Biochemist: The target is an ESX-1 secretion-associated protein, or possibly one domain of it: MGTFDSLMRRADGLLDRACSTGFIGYAQSALTSAQRAFTTASDTYETVESQRLMSDARDLLTRMHRGADVTRWGLVR

The starting binder is a nanobody, numbered sequentially rather than by an antibody scheme: QLQLVESGGGLVQAGGSMRLSCAASRNIAPLTMGWHRQAPGKQRELVAKILETFTAYADSVKGRFTISRDNTKNTVYLQMNSLKVEDTAVYYCAAVINSTYDTYWGQGTQVTVSS

Folding the sequences together gives this model.
């Protein structure tokens, strides 16, 4: 599993953990990991996939800052 | 529909500099914009990309190339410094649509670096 794949899987796992715990720190860490994946991405496919995950993490953070329900809505496209 | 038009390519001596421009037909502020290149006999490769303030570069161009954007002009730039013969390629502008993630491409501009 390459560096890009590791960063993407870490971001996905952190988003799941953020949703299950409600801890905003996991969502922030997910965004950071997705951003690193974006800078690591070497082609259009990887760039698009990391961009999607960055968007999901930002949306989750926005909901958490508003105190909204953070169950799995942000992980479905 | 998004249209991308590259300009600024041409012939330059090794060690020289060149700036490419890519004009877009609509607002690029929310889009991932990028530069790719294809040298003869090689596959097209990502050179640089920008999304908001996040930039990334191919290892072969780090420290020499800079991607930037002017959202008021719907234009993305590639500043290329310390050019090498291996930078010779057709350079393509690309945009990833933020709502659909479709990728649009320009027709390309030739950059030729002579030794």
């Amino acid at each position: 599993m390459g560096t890009f794949d590791s960063l993407m899987r870490r971001a996905d796992g952190l988003l799941d953990r953020a949703c299950s715990t409600g801890f905003i720190g996991y969502a922030q860490s997910a965004l950071t990991s997705a951003q690193r994946a974006f800078t690591t991405a070497s082609d259009t496919y990887e760039t698009v996939e990391s961009q999607r995950l960055m968007s999901d993490a930002r949306d989750l953070l926005t909901r958490m800052h508003r105190g909204a329900d953070v169950t799995r809505w942000g992980l479905v496209r | 529909q998004l249209q991308l038009v590259e300009s600024g390519g041409g012939l330059v001596q090794a060690g020289g500099s060149m700036r490419l421009s890519c004009a877009a037909s609509r607002n690029i502020a929310p889009l991932t914009m990028g530069w790719h290149r294809q040298a003869p006999g090689k596959q097209r490769e990502l050179v640089a990309k920008i999304l908001e303030t996040f930039t990334a570069y191919a290892d072969s161009v780090k420290g020499r190339f800079t991607i930037s954007r002017d959202n008021t002009k719907n234009t993305v730039y590639l500043q290329m410094n310390s050019l090498k013969v291996e930078d010779t390629a057709v350079y393509y502008c690309a945009a990833v649509i933020n709502s659909t993630y479709d990728t649009y491409w320009g027709q390309g501009t030739q950059v030729t670096v002579s030794s």

What does the site look like?

Structural biologist: It is a mostly helical stretch of the target, from Q35 to M54. There F38, Y45, V48 and M54 offer nonpolar surface among polar residues such as T44, T47, E49, Q51 and R52. All the structures and binding changes we discuss are computed predictions, not measurements.

Biochemist: How should a candidate with the binder substitutions L51M and A56H rank against the start?

Structural biologist: Below it, by prediction. Both sit in CDR2: methionine is more flexible than leucine, and histidine is larger and more polar than alanine. Neither design can be placed reliably on the target, so contacts offer no explanation. The start remains our baseline.

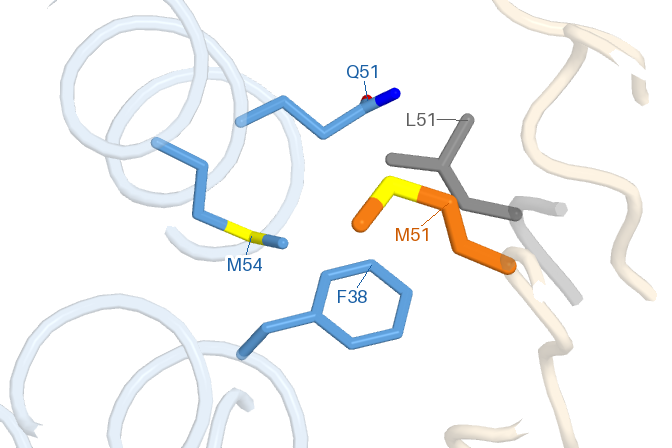
Binder L51M near target F38, Q51 and M54, with the old side chain gray, the new one orange and target residues blue. Only one of the repeated predictions is pictured each time, with dashes for its possible hydrogen bonds; the text goes by what most predictions agree on, which may be fewer bonds.

Biochemist: Would V96I loosen the binder's grip?

Structural biologist: No, its predicted grip stays about the same. This CDR3 substitution adds one carbon to a branched side chain. The pose is still uncertain, and valine stays.

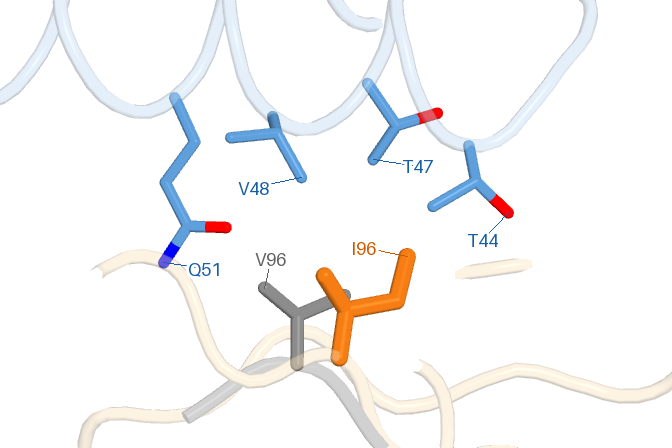
Binder V96I near target T44, T47, V48 and Q51.

Biochemist: Is T32Y with L51G better, worse or the same for binding?

Structural biologist: Worse, as modelled. CDR1 gains a large aromatic ring while CDR2 loses a nonpolar side chain. Without a dependable pose, I cannot say which matters. Neither is kept.

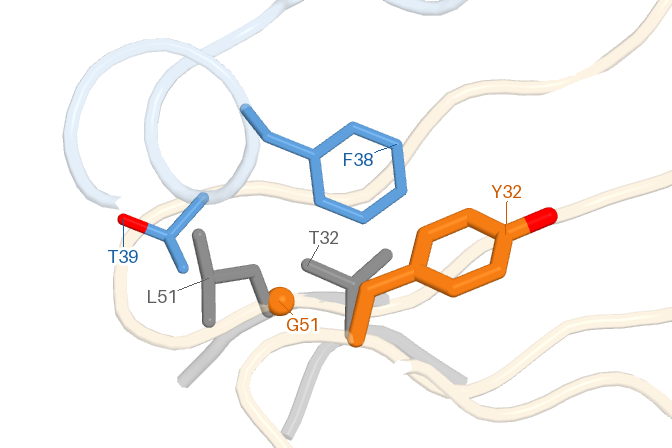
Binder T32Y and L51G near target F38 and T39, with the old binder laid onto the new pose.

Biochemist: Does E52K with F54E gain or lose affinity?

Structural biologist: It is predicted to lose affinity. One CDR2 charge is reversed, and a nearby aromatic residue becomes acidic. The placement remains unresolved, as does the cause, and the baseline holds.

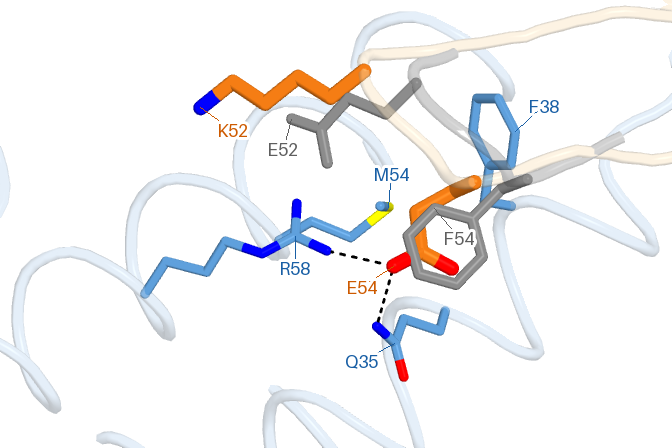
Binder F54E and E52K near target Q35, F38, M54 and R58.

Biochemist: Would P30G with F54L hurt how the binder sticks?

Structural biologist: No, it is predicted to help greatly, and both enter the baseline. A well-defined pose appears, with binder L54 against target Q35, F38 and M54. G30, in CDR1, makes no lasting contact, but replacing rigid proline with glycine may let the loop settle. This pair alone cannot tell us which deserves the credit.

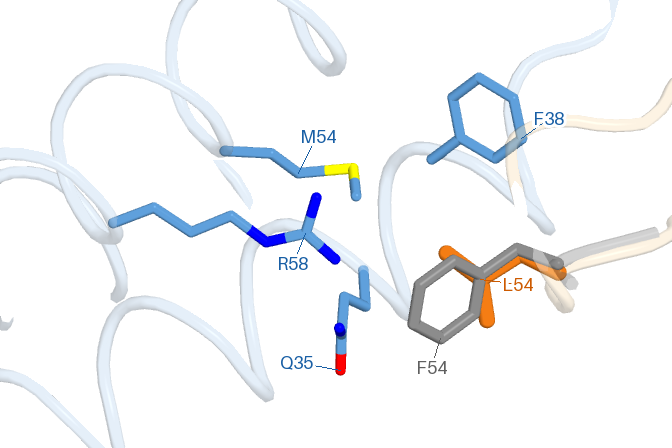
Binder F54L near target Q35, F38, M54 and R58.

Biochemist: Is L54F with Y101T an upgrade or a downgrade?

Structural biologist: A large predicted downgrade, so neither is kept. In the baseline, Y101 of CDR3 lies against target V48, Q51 and R52 and hydrogen-bonds to target S55. The candidate no longer has a reliable pose. Threonine probably cannot span the surface that tyrosine covers, although binder position 54 changes too.

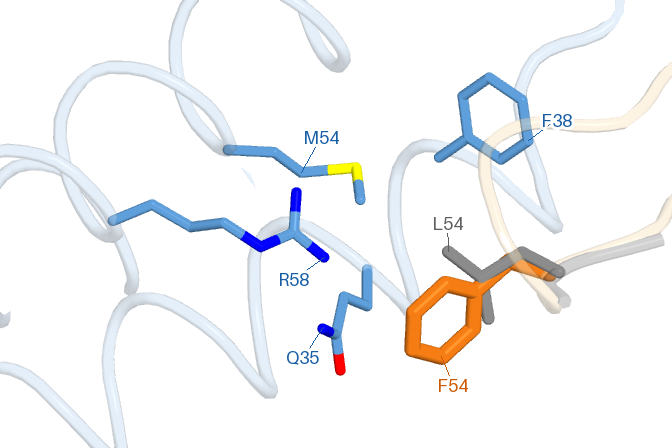
Binder L54F near target Q35, F38, M54 and R58.

Biochemist: Where should T55Q with N98L rank?

Structural biologist: Far below the baseline in predicted binding. Binder position 55 only grazes target T39 either way. In CDR3, N98 brushes target Q51, whereas leucine presses against target Q51 and R52. Meanwhile binder Y101 loses its packing with target Q51 and its hydrogen bond to target S55, so leucine may be intruding on it.

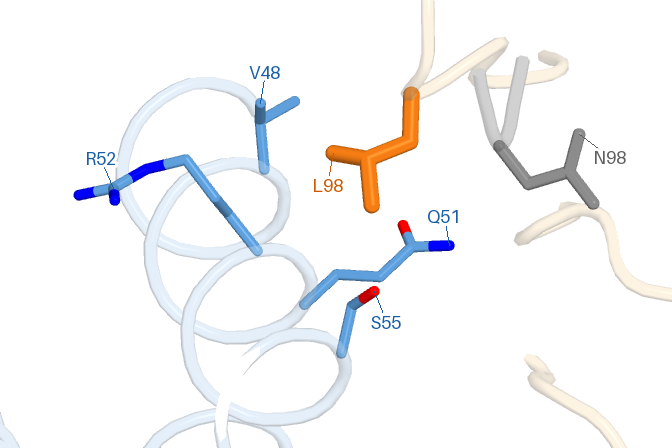
Binder N98L near target V48, Q51, R52 and S55.

Biochemist: With E52P and T103N, would the binder lose grip?

Structural biologist: Yes, its modelled grip loosens sharply. Proline removes the salt bridge from binder E52 to target R58 and constrains the CDR2 backbone. In CDR3, N103 hydrogen-bonds to target T44, where threonine only skims target T44 and V48. Other hydrogen bonds appear, but binder V96 and Y101 give up some of their existing packing. Both substitutions are dropped.

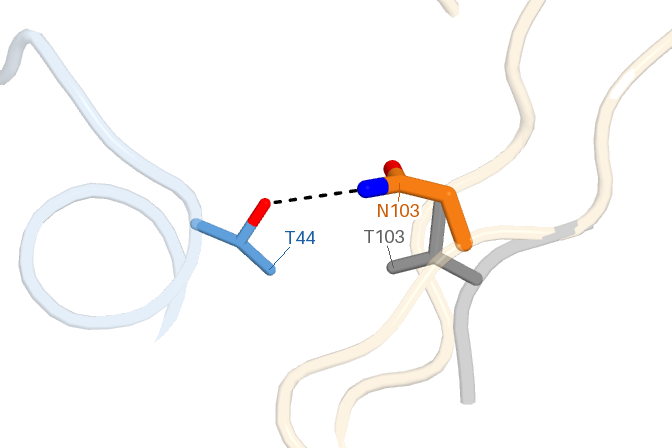
Binder T103N near target T44, with the old binder laid onto the new pose.

Biochemist: Is L51K with N98I better, worse or the same?

Structural biologist: Far worse, by prediction. Binder L51 normally rests on target F38 and M54, a greasy patch that probably suits a charged lysine poorly. Isoleucine also puts a branched side chain where binder N98 brushes target Q51. No trustworthy pose remains, and either could be responsible.

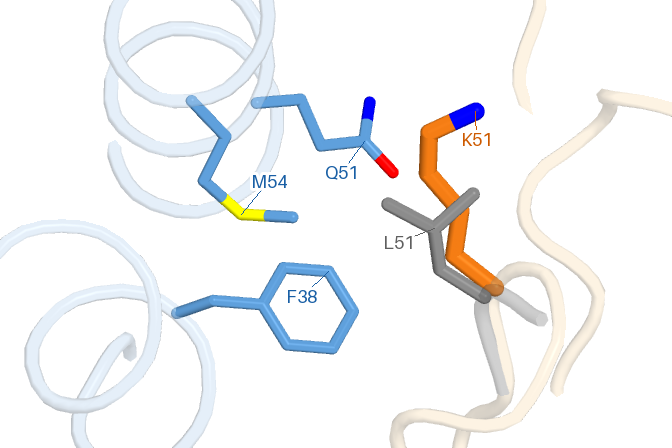
Binder L51K near target F38, Q51 and M54.

Biochemist: Does I28L with A29S gain or lose affinity?

Structural biologist: It loses computed affinity. Neither CDR1 position holds a contact before or after, so the effect is presumably indirect. Binder G30, T32 and N98 gain contacts while binder L46, V96 and Y101 each lose one, an exchange that does not clearly explain the result.

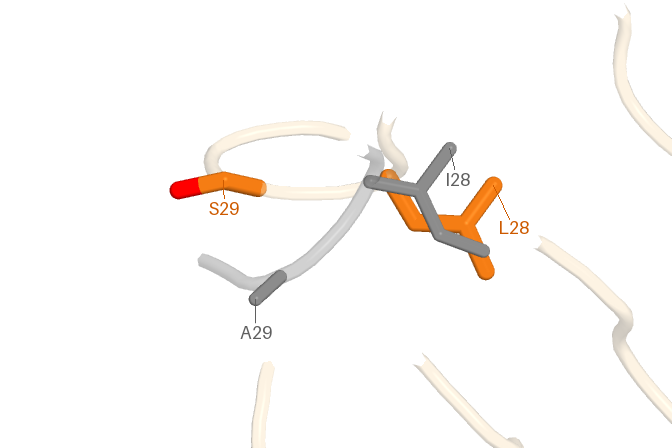
Binder I28L and A29S, with no target residue close enough to draw.

Biochemist: Would L51P with V96T hurt binding?

Structural biologist: Yes, it is predicted to hurt badly. Binder L51 covers target F38 and M54, and binder V96 meets target V48. Proline may distort CDR2, while threonine puts a hydroxyl into a nonpolar contact. The pose becomes uncertain, and the baseline stands.

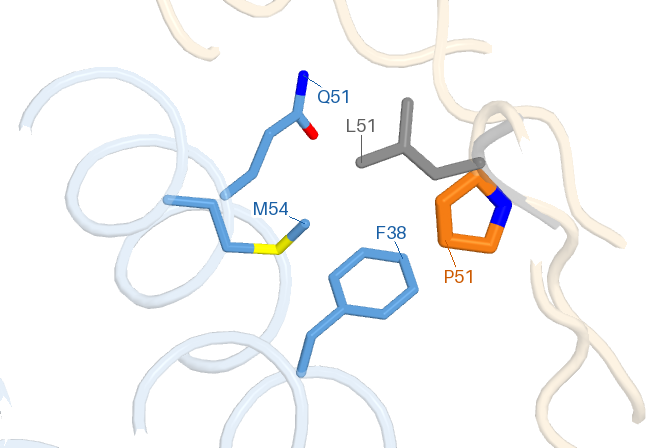
Binder L51P near target F38, Q51 and M54, with the candidate laid onto the earlier design's pose.

Biochemist: Is T32L with L51I an upgrade or a downgrade?

Structural biologist: A steep downgrade, as modelled. Binder T32 sits against target F38 and hydrogen-bonds to target Q51. Leucine touches both, plus target T47, but has no hydroxyl for that bond. Binder I51 keeps target F38 but trades target M54 for Q51. The lost hydrogen bond and methionine contact are both plausible costs.

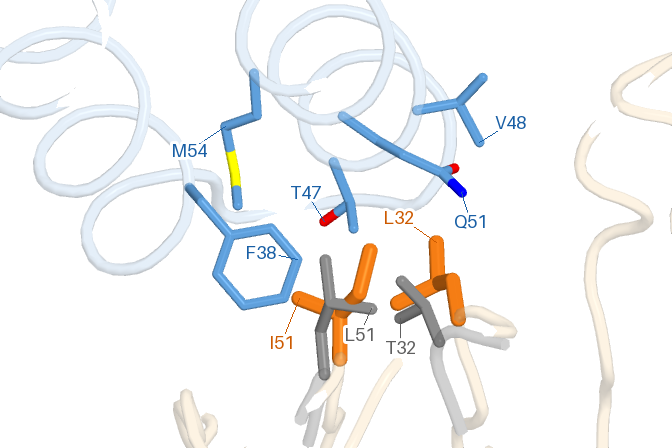
Binder T32L and L51I near target F38, T47, V48, Q51 and M54.

Biochemist: How should L51F with L54F rank against the baseline?

Structural biologist: Far below it, the prediction says. Binder F51 adds target Q51 to leucine's contacts, while binder F54 leaves target F38 and reaches target L31 and R58. The pose shifts, and binder K49 loses its hydrogen bond to target T47. Two rings together may be too bulky for this patch.

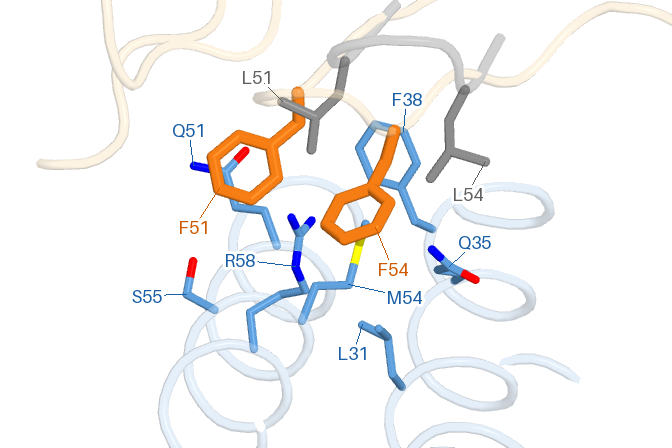
Binder L54F and L51F near target L31, Q35, F38, Q51, M54 and R58.

Biochemist: Would N98A loosen the grip?

Structural biologist: No, the predicted grip tightens, and A98 joins the baseline. Asparagine only brushes target Q51, whereas alanine brings a backbone hydrogen bond to target R52. Binder G30 gains a backbone bond to target Q51, and binder T32 and Y101 reach target T47 and Y45 respectively, though some other packing is lost. The smaller side chain may let the backbone approach more closely.

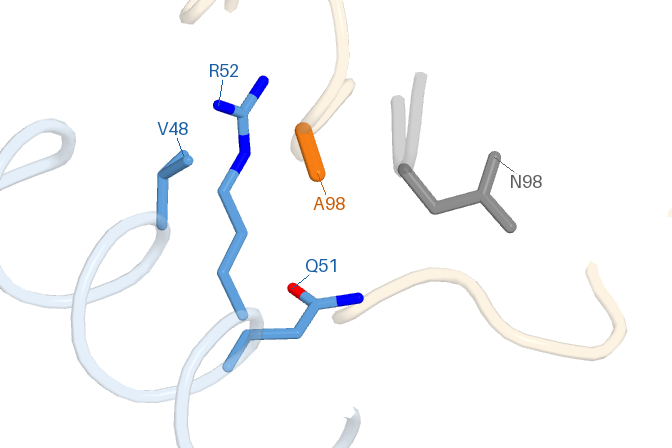
Binder N98A near target V48, Q51 and R52, with the old binder laid onto the new pose.

Biochemist: Is V96L with A98W better, worse or the same?

Structural biologist: Worse in predicted binding, so neither stays. Binder V96 now only skims target T44 and V48, while leucine packs against those and target T47. Tryptophan keeps the backbone bond and covers target Q51, R52 and S55. However, binder T32 loses target T47, and binder T103 loses a hydrogen bond to target T44. The added bulk may displace useful contacts.

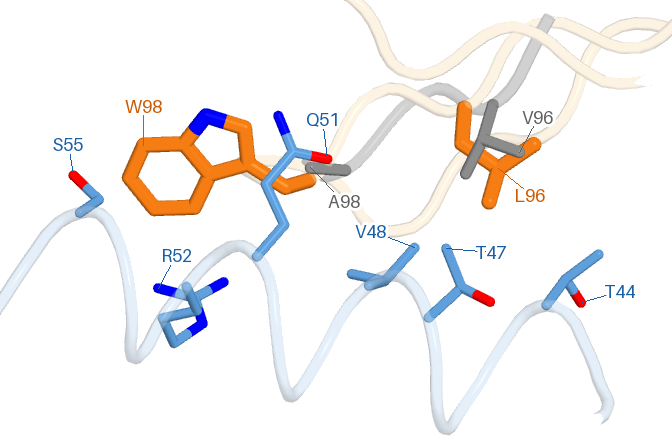
Binder A98W and V96L near target T44, T47, V48, Q51, R52 and S55.

Biochemist: Does L54F with D102E gain or lose affinity?

Structural biologist: It gains predicted affinity, and both are carried forward. Binder F54 retains leucine's contacts with target Q35, F38 and M54, but not T39. In CDR3, the longer E102 just reaches target T44, where aspartate has no stable contact. Binder K49 and V96 gain packing, while the hydrogen bond to target T47 and salt bridge to target R58 disappear. These mixed changes single out neither substitution.

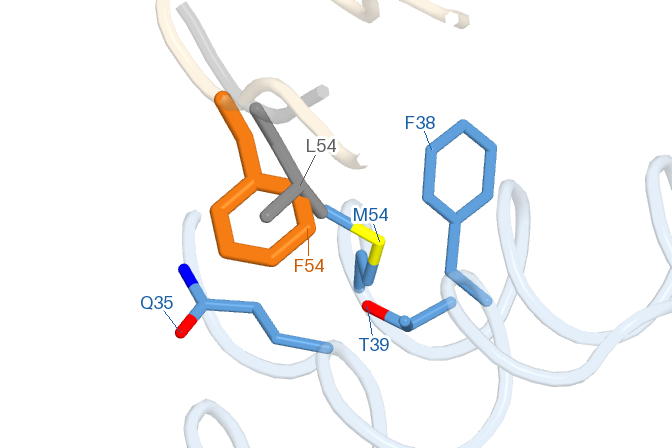
Binder L54F near target Q35, F38, T39 and M54.

Biochemist: Would A98L hurt how it sticks?

Structural biologist: Yes, it is predicted to hurt severely. Leucine keeps alanine's packing with target V48 and backbone bond to target R52, and adds packing with target Q51 and R52. Even the salt bridge from binder E52 returns. The contacts do not explain the loss, though crowding is a possibility. Alanine stays.

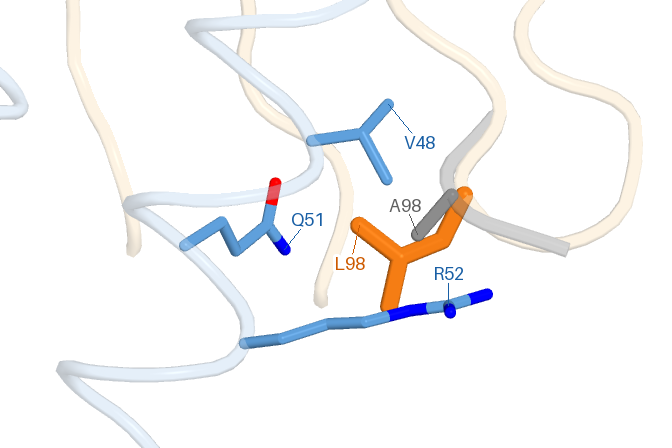
Binder A98L near target V48, Q51 and R52.

Biochemist: Is L51T an upgrade or a downgrade?

Structural biologist: Neither; it is a predicted sideways move. Leucine touches target F38, Q51 and M54, and threonine keeps only the first. Binder T53 gains a hydrogen bond and packing with target R58, and binder A56 meets target F38, which may offset this and some lost CDR1 contacts. The baseline keeps leucine.

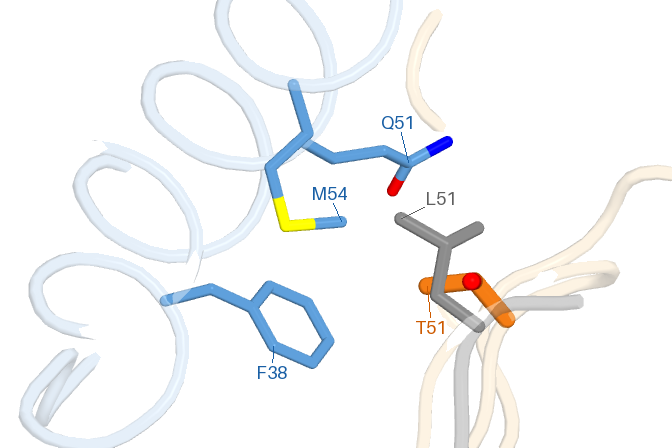
Binder L51T near target F38, Q51 and M54.

Biochemist: Where should L51W with F54L rank?

Structural biologist: Below the baseline, as computed. Binder position 51 still touches target F38, Q51 and M54, and position 54 still touches target Q35, F38 and M54. Binder E52 regains its salt bridge, so the contacts give no clear reason. Tryptophan may fit less comfortably, or the phenylalanine ring may be missed.

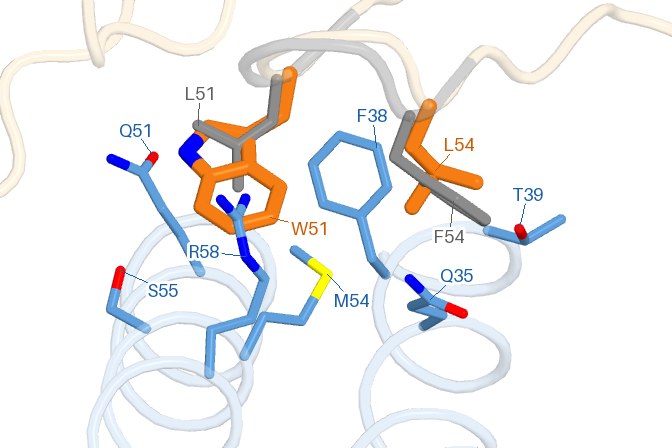
Binder L51W and F54L near target Q35, F38, T39, Q51, M54 and R58.

Biochemist: Which design is best overall?

Structural biologist: The one carrying P30G, N98A and D102E, with binder position 54 back at its original phenylalanine: QLQLVESGGGLVQAGGSMRLSCAASRNIAGLTMGWHRQAPGKQRELVAKILETFTAYADSVKGRFTISRDNTKNTVYLQMNSLKVEDTAVYYCAAVIASTYETYWGQGTQVTVSS

It is predicted to bind far better than the start, with a confidently modelled interface.

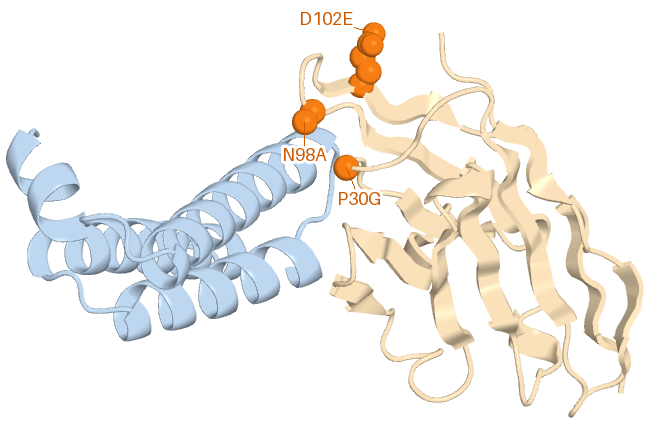
The whole final complex, with the target pale blue, the binder pale orange and side chains that differ from the start as orange spheres.

Biochemist: What does this target want from a binder?

Structural biologist: The predictions favor nonpolar cover for target F38 and M54, supplied by binder L51 and F54, with binder K49 hydrogen-bonding to the target backbone at F38 and A41. Binder position 54 accepts leucine or phenylalanine depending on the other substitutions. Position 51 tolerates threonine, while its other replacements fare worse, though always as part of a pair.

In CDR1, they favor a flexible G30 and a small, polar T32, both hydrogen-bonding to target Q51. In CDR3, they favor a small A98 with its backbone bond to target R52, the most clearly isolated preference. Binder Y101 supplies a broad aromatic side chain that lies against target Y45, V48 and R52, and it hydrogen-bonds to target E49 and R52. Binder V96 adds compact packing at target T47, and binder T103 a hydrogen bond to target T44.

The predictions argue against bulk at binder position 98 and, less directly, against prolines at 30, 51 or 52, rings at both 51 and 54, or a shortened side chain at 101. Touching more of this target does not by itself improve predicted binding.